Nanobody substitutions against an aspartate carbamoyltransferase regulatory chain

This site on the aspartate carbamoyltransferase regulatory chain from Porphyromonadaceae posed a mixed chemical problem. Its strands placed valines, leucines and isoleucines among charged side chains, so a binder had to cover greasy surface without cutting polar groups off from water and leaving them unpaired. All structures and changes in binding described here came from computation, with nothing measured at the bench.

Target sequence: MNKDKMLVEAIRDGIVLDHIPAEKLFQIVALLHLDELSTPVTIGNNLLSARQERKGIIKMAGHFVSAEEIDKIALLAPNVHLNVIRDYQVVEKRKVSLPSEIHGLVRCSNPKCITNAEPMQTFFHTSIEETKGAKAVLECHYCGRKTRAEEAELL

Starting nanobody: EVQLVESGGGLVQPGGSLRLSCAASGFTLSLYDMGWFRQAPGQEREFVALIDSVSGDTDYSDSARGRFTISRDNAKNTVYLQMNSLKPEDTGVYFCAAATGIAYLNQSFADYWGQGTQVTVSS

Modelled complex:
């Protein structure tokens, strides 16, 4: 018997998220509502990378993520690799990244911000704070409140 | 049809060099993390080298570091393993592997494997 067969089935069409920091994996599972899917989902976590870091992987058969969901992933865990699979082959592979403007995805942390008092879409500008290891910072368009992307409250 | 075909193995004296090639067909090699693994008789397949599809970063097992170099030529859809200062313990079947979304040492997540090429290092 060939012992080198893959222990996890390849997916025909879908998405593979890779290079997920192990501590962020289950937050991404929750963000994408993967517990509500009826199609196959394969999750591996705490896998030892070649650089001795613990990483996670999520394979979603028959399920694709929207641009909005990709932006949410990038807020939570930048540098996650997105693989688009068609007919058992990777047809697109890229690192997720934050757009310069974020609309309707993040709640402003300032309780006095008008976006917390009125039914309106939030709007943030993204920047990189060089002195803190190139961490992403979100600035509210309406009140100017600055929040680290990793601490943002997703809507 | 997806295929990985290894070549370049053979018999070599200790201290010698070999260059292994892995030609990919039916898929775009640059979209996959590529690796080399080896297996001696009666042993489990072990990691040798990898090259990350996104960053191009390379990594090696402790036994390969400093002696082996993985590289790729995307125009030829081929990955290479340059093996220098070969030792008898390097003897085994060398396999090329492609992984969809994991650049890790866990071979359970590799999507495609070649059939292997024999490397024998003996005096």
């Amino acid at each position: 018997m060939n012992k080198d067969k893959m222990l996890v089935e390849a997916i025909r069409d879908g998405i593979v998220l890779d290079h997920i920091p192990a501590e962020k994996l289950f937050q991404i599972v929750a963000l994408l509502h993967l517990d509500e899917l009826s199609t196959p989902v394969t999750i591996g976590n705490n896998l030892l990378s070649a650089r001795q870091e613990r990483k996670g992987i999520i394979k979603m058969a028959g399920h694709f993520v929207s641009a909005e969901e990709i932006d949410k992933i990038a807020l939570l865990a930048p540098n996650v690799h997105l693989n688009v699979i068609r007919d058992y082959q990777v047809v697109e592979k890229r690192k997720v990244s934050l757009p310069s403007e974020i609309h309707g995805l993040v709640r402003c942390s300032n309780p006095k911000c008008i976006t917390n008092a009125e039914p309106m879409q939030t709007f943030f500008h993204t920047s990189i704070e060089e002195t803190k290891g190139a961490k992403a910072v979100l600035e509210c368009h309406y009140c100017g409140r600055k929040t680290r992307a990793e601490e943002a409250e997703l809507l | 049809e997806v295929q990985l075909v290894e070549s370049g193995g053979g018999l070599v004296q200790p201290g010698g060099s070999l260059r292994l090639s892995c030609a990919a067909s039916g898929f775009t090699l640059s979209l996959y993390d590529m690796g080399w693994f080896r297996q001696a008789p009666g042993q489990e397949r072990e990691f040798v080298a990898l090259i990350d599809s996104v960053s191009g970063d390379t990594d090696y097992s402790d036994s390969a570091r400093g002696r082996f170099t993985i590289s790729r030529d995307n125009a030829k859809n081929t990955v290479y393993l340059q093996m220098n200062s070969l030792k008898p313990e390097d003897t085994g079947v060398y396999f090329c592997a492609a992984a969809t979304g994991i650049a890790y040492l866990n071979q359970s997540f590799a999507d495609y494997w070649g059939q292997g090429t024999q490397v024998t290092v003996s005096s």

Numbering ran sequentially along each chain and followed no antibody scheme. Each trial altered the current lead, meaning the best nanobody up to that point.

The first trial changed leucine 31 to aspartate, and the design ranked worse. In CDR1, Leu31 had rested against the target's Val90 and Val91 while its backbone hydrogen bonded to Lys93. The variant could not be placed reliably, so its contacts were unknown, but a carboxylate was probably a poor neighbour for two valines.

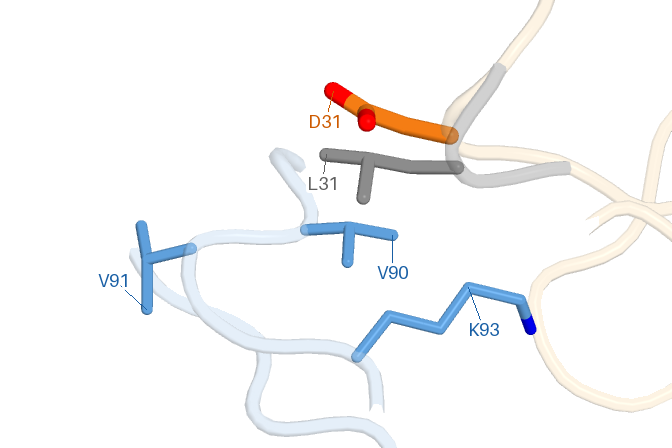
Leucine 31 to aspartate near Val90, Val91 and Lys93, with the old side chain gray, the new one orange and target residues blue. Each close-up shows one of several predicted models, with close polar atoms joined by dashes; only those that persist from model to model count as bonds in the text.

Changing threonine 100 to histidine left the ranking about level. In CDR3, Thr100 had touched the target's Ile85 and Val90 and made a backbone hydrogen bond to Lys93. Histidine kept the nonpolar contacts and added Val16 but lost the bond, perhaps an even trade. The starting design remained the current lead.

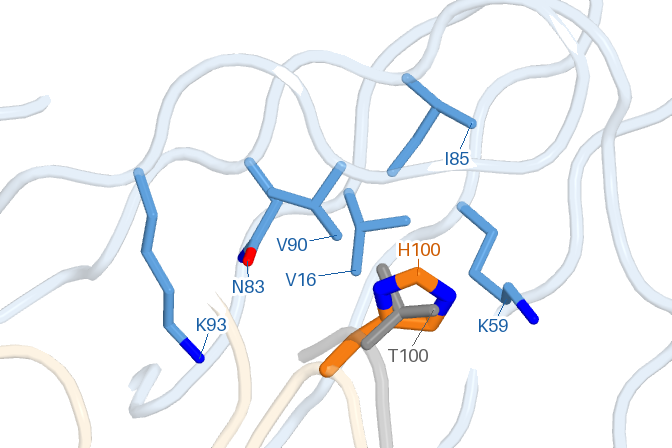
Threonine 100 to histidine, with target Val16, Ile85, Val90 and Lys93.

With threonine 100 to leucine, the modelled interface deteriorated. Leucine might have seemed suited to the target's Ile85 and Val90, yet no dependable pose emerged. Since the larger histidine had been tolerated, shape or loss of polarity was a likelier cause than size alone.

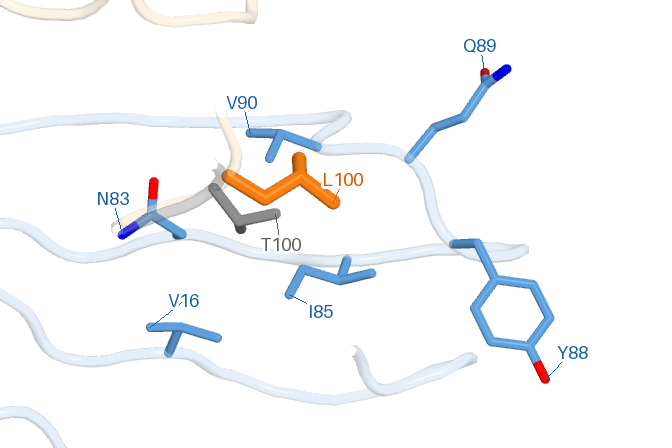
Threonine 100 to leucine, with target Val16, Asn83, Ile85 and Val90.

The next trial combined phenylalanine 27 to leucine, valine 54 to histidine and glycine 101 to asparagine, and the result was expected to be a weaker binder. Phe27 had only grazed the target's Gln89, Val54 had leaned on His81 and Lys93, and Gly101 had lain just within reach of Val16, Asp18, Ile57, Asn83 and Lys93. Adding a side chain at 101 might have caused crowding, but the new pose was uncertain and no single substitution could be blamed.

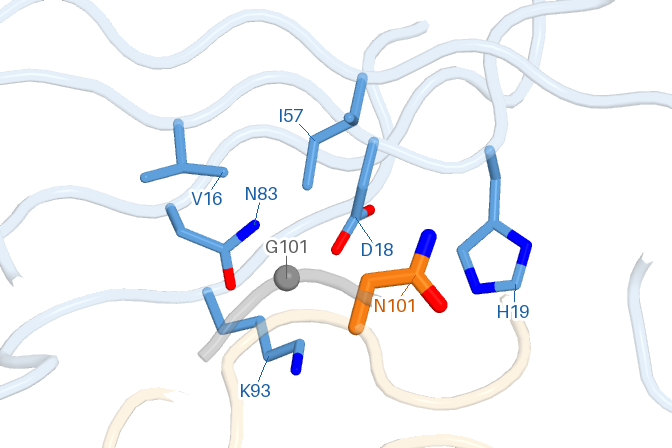
Glycine 101 to asparagine among target Val16, Asp18, Ile57, Asn83 and Lys93.

Leucine 105 to asparagine ranked far better and became the current lead. Leu105, in CDR3, had scarcely reached the target's Leu48. Asn105 hydrogen bonded to the backbone of Asn46 and Leu48 and lay against Leu47 and Leu48. An amide can pair with exposed peptide groups as leucine cannot, which plausibly anchored the loop to this strand.

The neighbouring binder residues adjusted too. The backbone of Ile102 switched its hydrogen bond from the target's Asp18 to Lys55, Ala103 replaced Tyr104 against Leu47, and Thr100 gained contact with Val16.

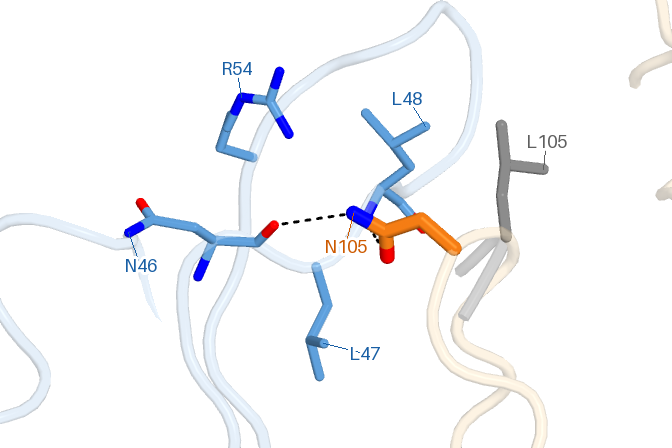
Leucine 105 to asparagine beside target Asn46, Leu47 and Leu48, with the old binder laid onto the new pose.

Glutamine 107 to proline made no clear difference to the ranking and was not kept. Neither residue held a lasting contact with the target, which probably explained the tolerance at this CDR3 position. The binder's Thr100 gained a backbone hydrogen bond to the target's Asn83 without evident benefit.

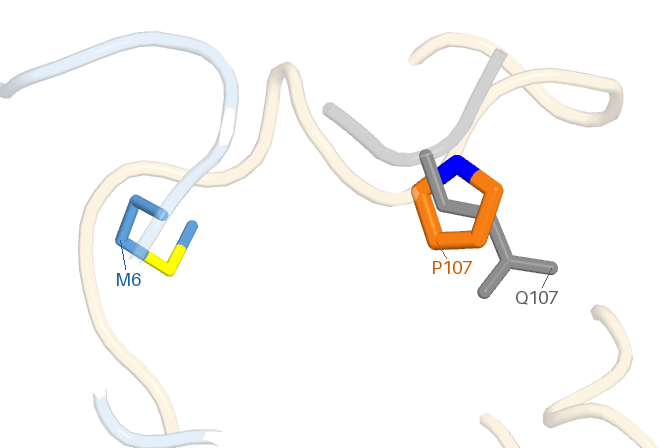
Glutamine 107 to proline, with target Met6.

Threonine 100 to asparagine, tyrosine 104 to proline and serine 108 to asparagine together ranked about the same as the current lead. Asn100 still touched the target's Val16 but lost the backbone bond to Lys93, and Pro104, lacking an amide hydrogen, stayed against Leu48 without the former backbone pairing. Meanwhile Asn108 met the target's Leu7, the binder's Asp57 settled against Arg51, and its Asp59 hydrogen bonded to Gln52. Gains and losses may have cancelled, and the set was dropped.

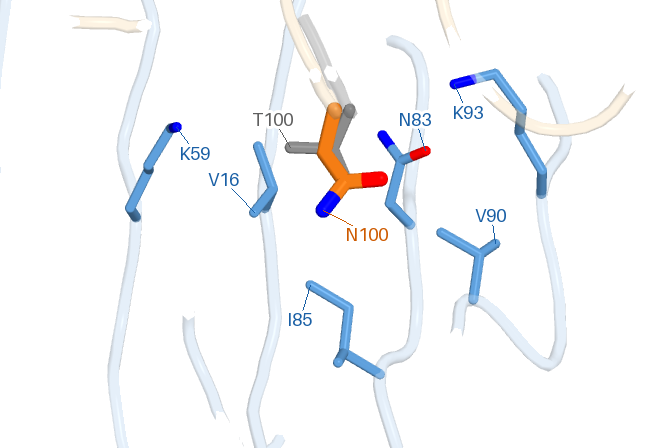
Threonine 100 to asparagine, with target Val16, Asn83, Val90 and Lys93.

After leucine 31 to tyrosine, serine 53 to arginine and asparagine 106 to aspartate, the modelled interface deteriorated sharply. Tyr31 kept contact with the target's Val90 and reached Lys93. In CDR2, Ser53 had hydrogen bonded to that lysine, whereas Arg53 bonded to Asn83 and brought a positive charge close to Lys93. Asp106 largely withdrew from the target's Leu47, and the binder's Thr100 lost its backbone bond to Lys93. Repulsion around the lysine was a reasonable suspect, though the substitutions were not separated.

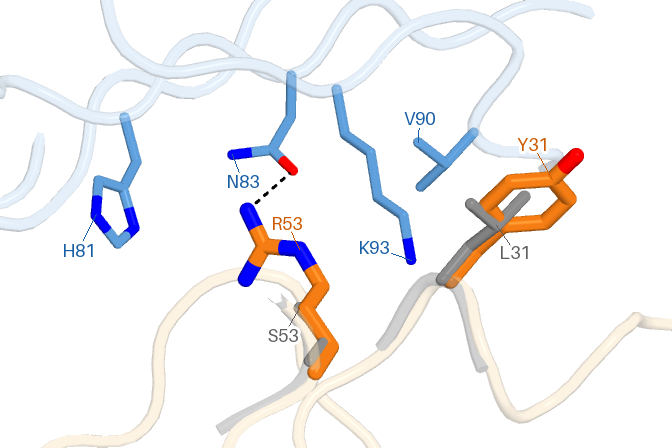
Leucine 31 to tyrosine and serine 53 to arginine, with target His81, Asn83, Val90 and Lys93.

Alanine 110 to isoleucine gave a design expected to be a stronger binder, and it took over as the current lead. The residue's own contacts explained little, since alanine had only brushed the target's Val8 and isoleucine only brushed Leu7. Nearby in CDR3, however, Ser108 gained a hydrogen bond to the backbone of the target's Met6 and a backbone pairing with Val8, while Phe109 also closed against Val8. The branched side chain may have favored a more extended loop that presented these neighbours better.

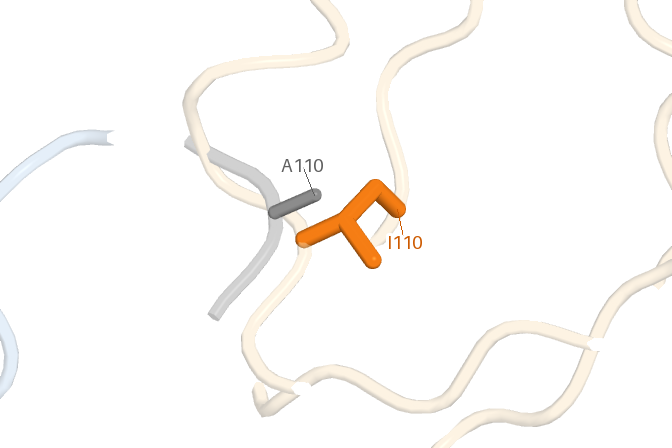
Alanine 110 to isoleucine, with no target residue near enough to be drawn.

Phenylalanine 109 to alanine ranked far worse. The ring had covered the target's Val8, Gly44, Leu47, Ile57 and Lys59, and without it the complex could not be modelled with confidence. A methyl group presumably left too much of this largely hydrophobic patch unfilled.

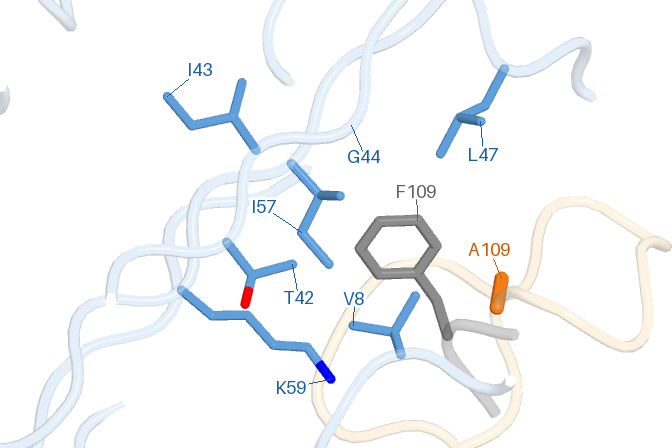
Phenylalanine 109 to alanine, with target Val8, Gly44, Leu47, Ile57 and Lys59.

The ranking held steady with serine 55 to aspartate. Ser55, in CDR2, had no consistent partner, while Asp55 formed a salt bridge with the target's Lys95. Exposed ion pairs often gain little over interacting with water, which may have applied here. The current lead kept its serine.

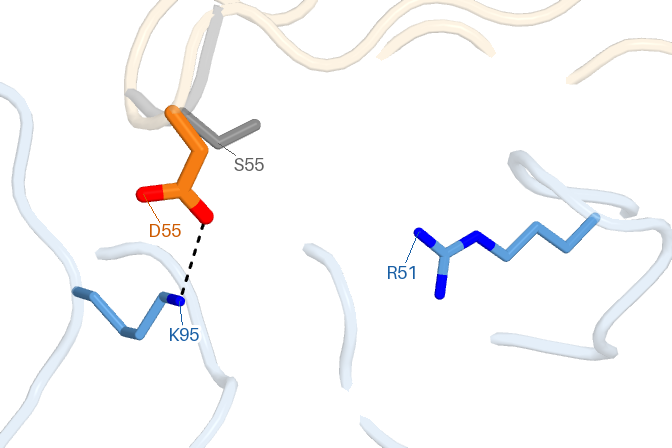
Serine 55 to aspartate, with target Arg51 and Lys95.

Leucine 31 to valine was expected to make a weaker binder. Leucine had spanned the target's Val90 and Val91, but the shorter valine reached only Val90. Farther away, the binder's Ser108 and Phe109 lost their contacts with the target's Val8. Taken with the aspartate result, this suggested that position 31 needed reach as well as hydrophobicity.

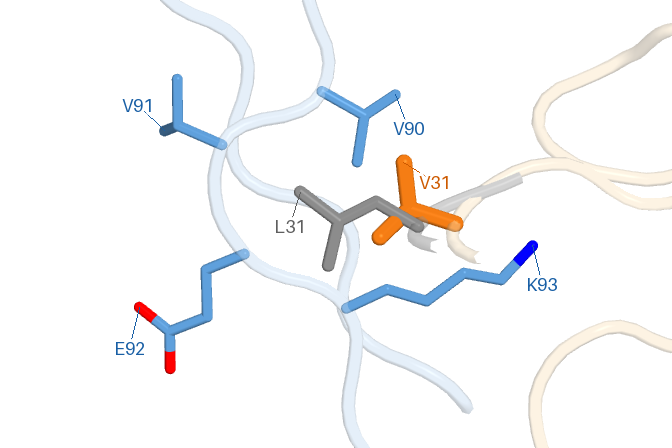
Leucine 31 to valine, with target Val90, Val91 and Lys93.

On changing aspartate 33 to leucine, the modelled interface deteriorated greatly. Asp33, in CDR1, had formed a salt bridge with the target's Lys93 despite lying near the negative Asp18. Leucine removed the charge behind both attraction and repulsion, and no trustworthy pose remained. The bridge apparently mattered more than any relief from the like charge.

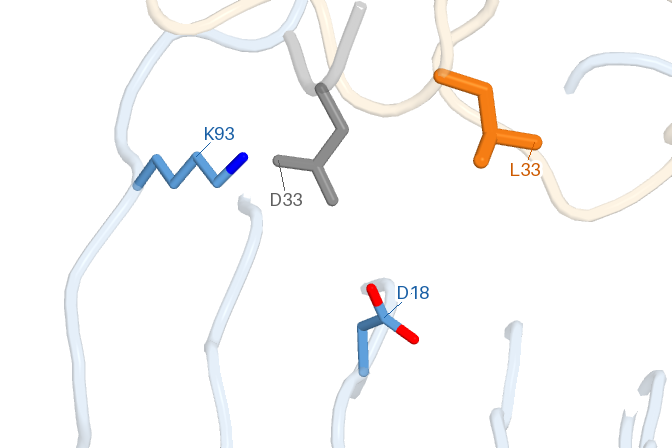
Aspartate 33 to leucine, with target Asp18 and Lys93.

Valine 54 to tyrosine ranked worse. In CDR2, valine had contacted the target's His81, Lys93 and Arg94, and tyrosine kept these while adding Lys95. Elsewhere the binder's Thr100 gained the target's Val90, but Phe109 lost Val8. These contacts did not clearly explain the decline, although a bulky ring might have shifted how the nanobody sat.

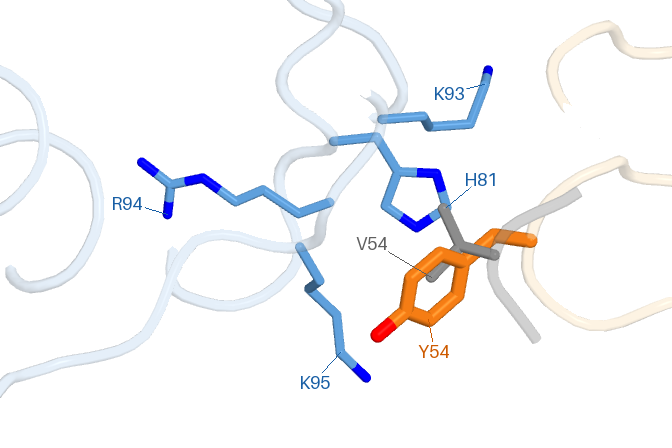
Valine 54 to tyrosine, with target His81, Lys93, Arg94 and Lys95.

With aspartate 52 to glutamate, serine 55 to aspartate and tyrosine 104 to serine, the modelled interface improved, and all three were kept. In CDR2, the longer Glu52 preserved the hydrogen bond to the target's His19 while also touching Ala50 and bonding to its backbone. Asp55 again bridged to Lys95, and Ser104 retained the backbone pairing with Leu48 but gave up tyrosine's packing there.

Elsewhere the binder's Leu31 regained its backbone bond to the target's Lys93, Val54 reached Lys95, Thr100 exchanged contact with Asn83 for Val90, and Phe109 lost Lys59. Because Asp55 alone had been neutral, the gain probably required at least one of the other substitutions, but their shares were unresolved.

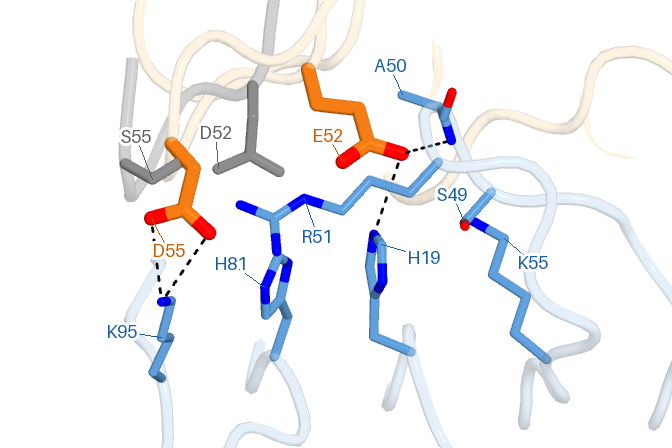
Aspartate 52 to glutamate and serine 55 to aspartate, with target His19, Ala50, Arg51 and Lys95.

That design was the best overall, ranking far better than the start with a confidently predicted interface. It carried aspartate 52 to glutamate, serine 55 to aspartate, tyrosine 104 to serine, leucine 105 to asparagine and alanine 110 to isoleucine.

Final nanobody: EVQLVESGGGLVQPGGSLRLSCAASGFTLSLYDMGWFRQAPGQEREFVALIESVDGDTDYSDSARGRFTISRDNAKNTVYLQMNSLKPEDTGVYFCAAATGIASNNQSFIDYWGQGTQVTVSS

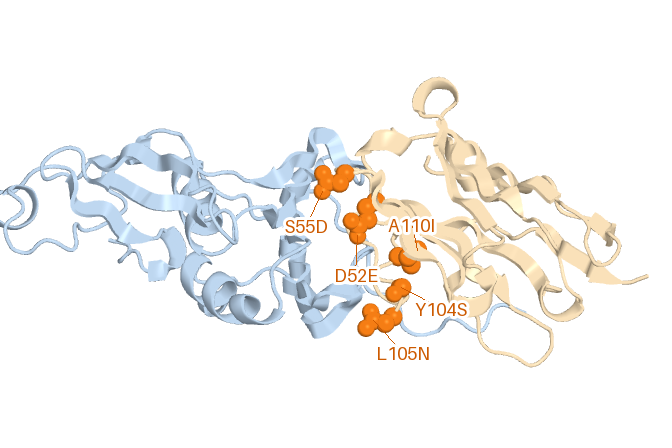
The whole final complex, with the target pale blue, the binder pale orange and side chains that differ from the start as orange spheres.

Against this target, the predictions favored a CDR3 that combined hydrogen bonds to exposed backbone with hydrophobic cover. That meant a small amide at binder position 105 for the target's Asn46 and Leu48, a large nonpolar ring at 109 over Val8, Leu47 and Ile57, and isoleucine at 110, seemingly as indirect support. In CDR1 they favored leucine at 31 across the target's Val90 and Val91 and an acid at 33 facing Lys93. In CDR2, compact residues fared best at 53 and 54, while glutamate at 52 and aspartate at 55 helped only as a set with serine at 104 in the variants tried.

The predictions argued against shortening or charging binder position 31, removing the acid at 33 or the ring at 109, and placing leucine at 100 or tyrosine at 54. Less certainly, they also disfavored a positive charge beside the target's Lys93.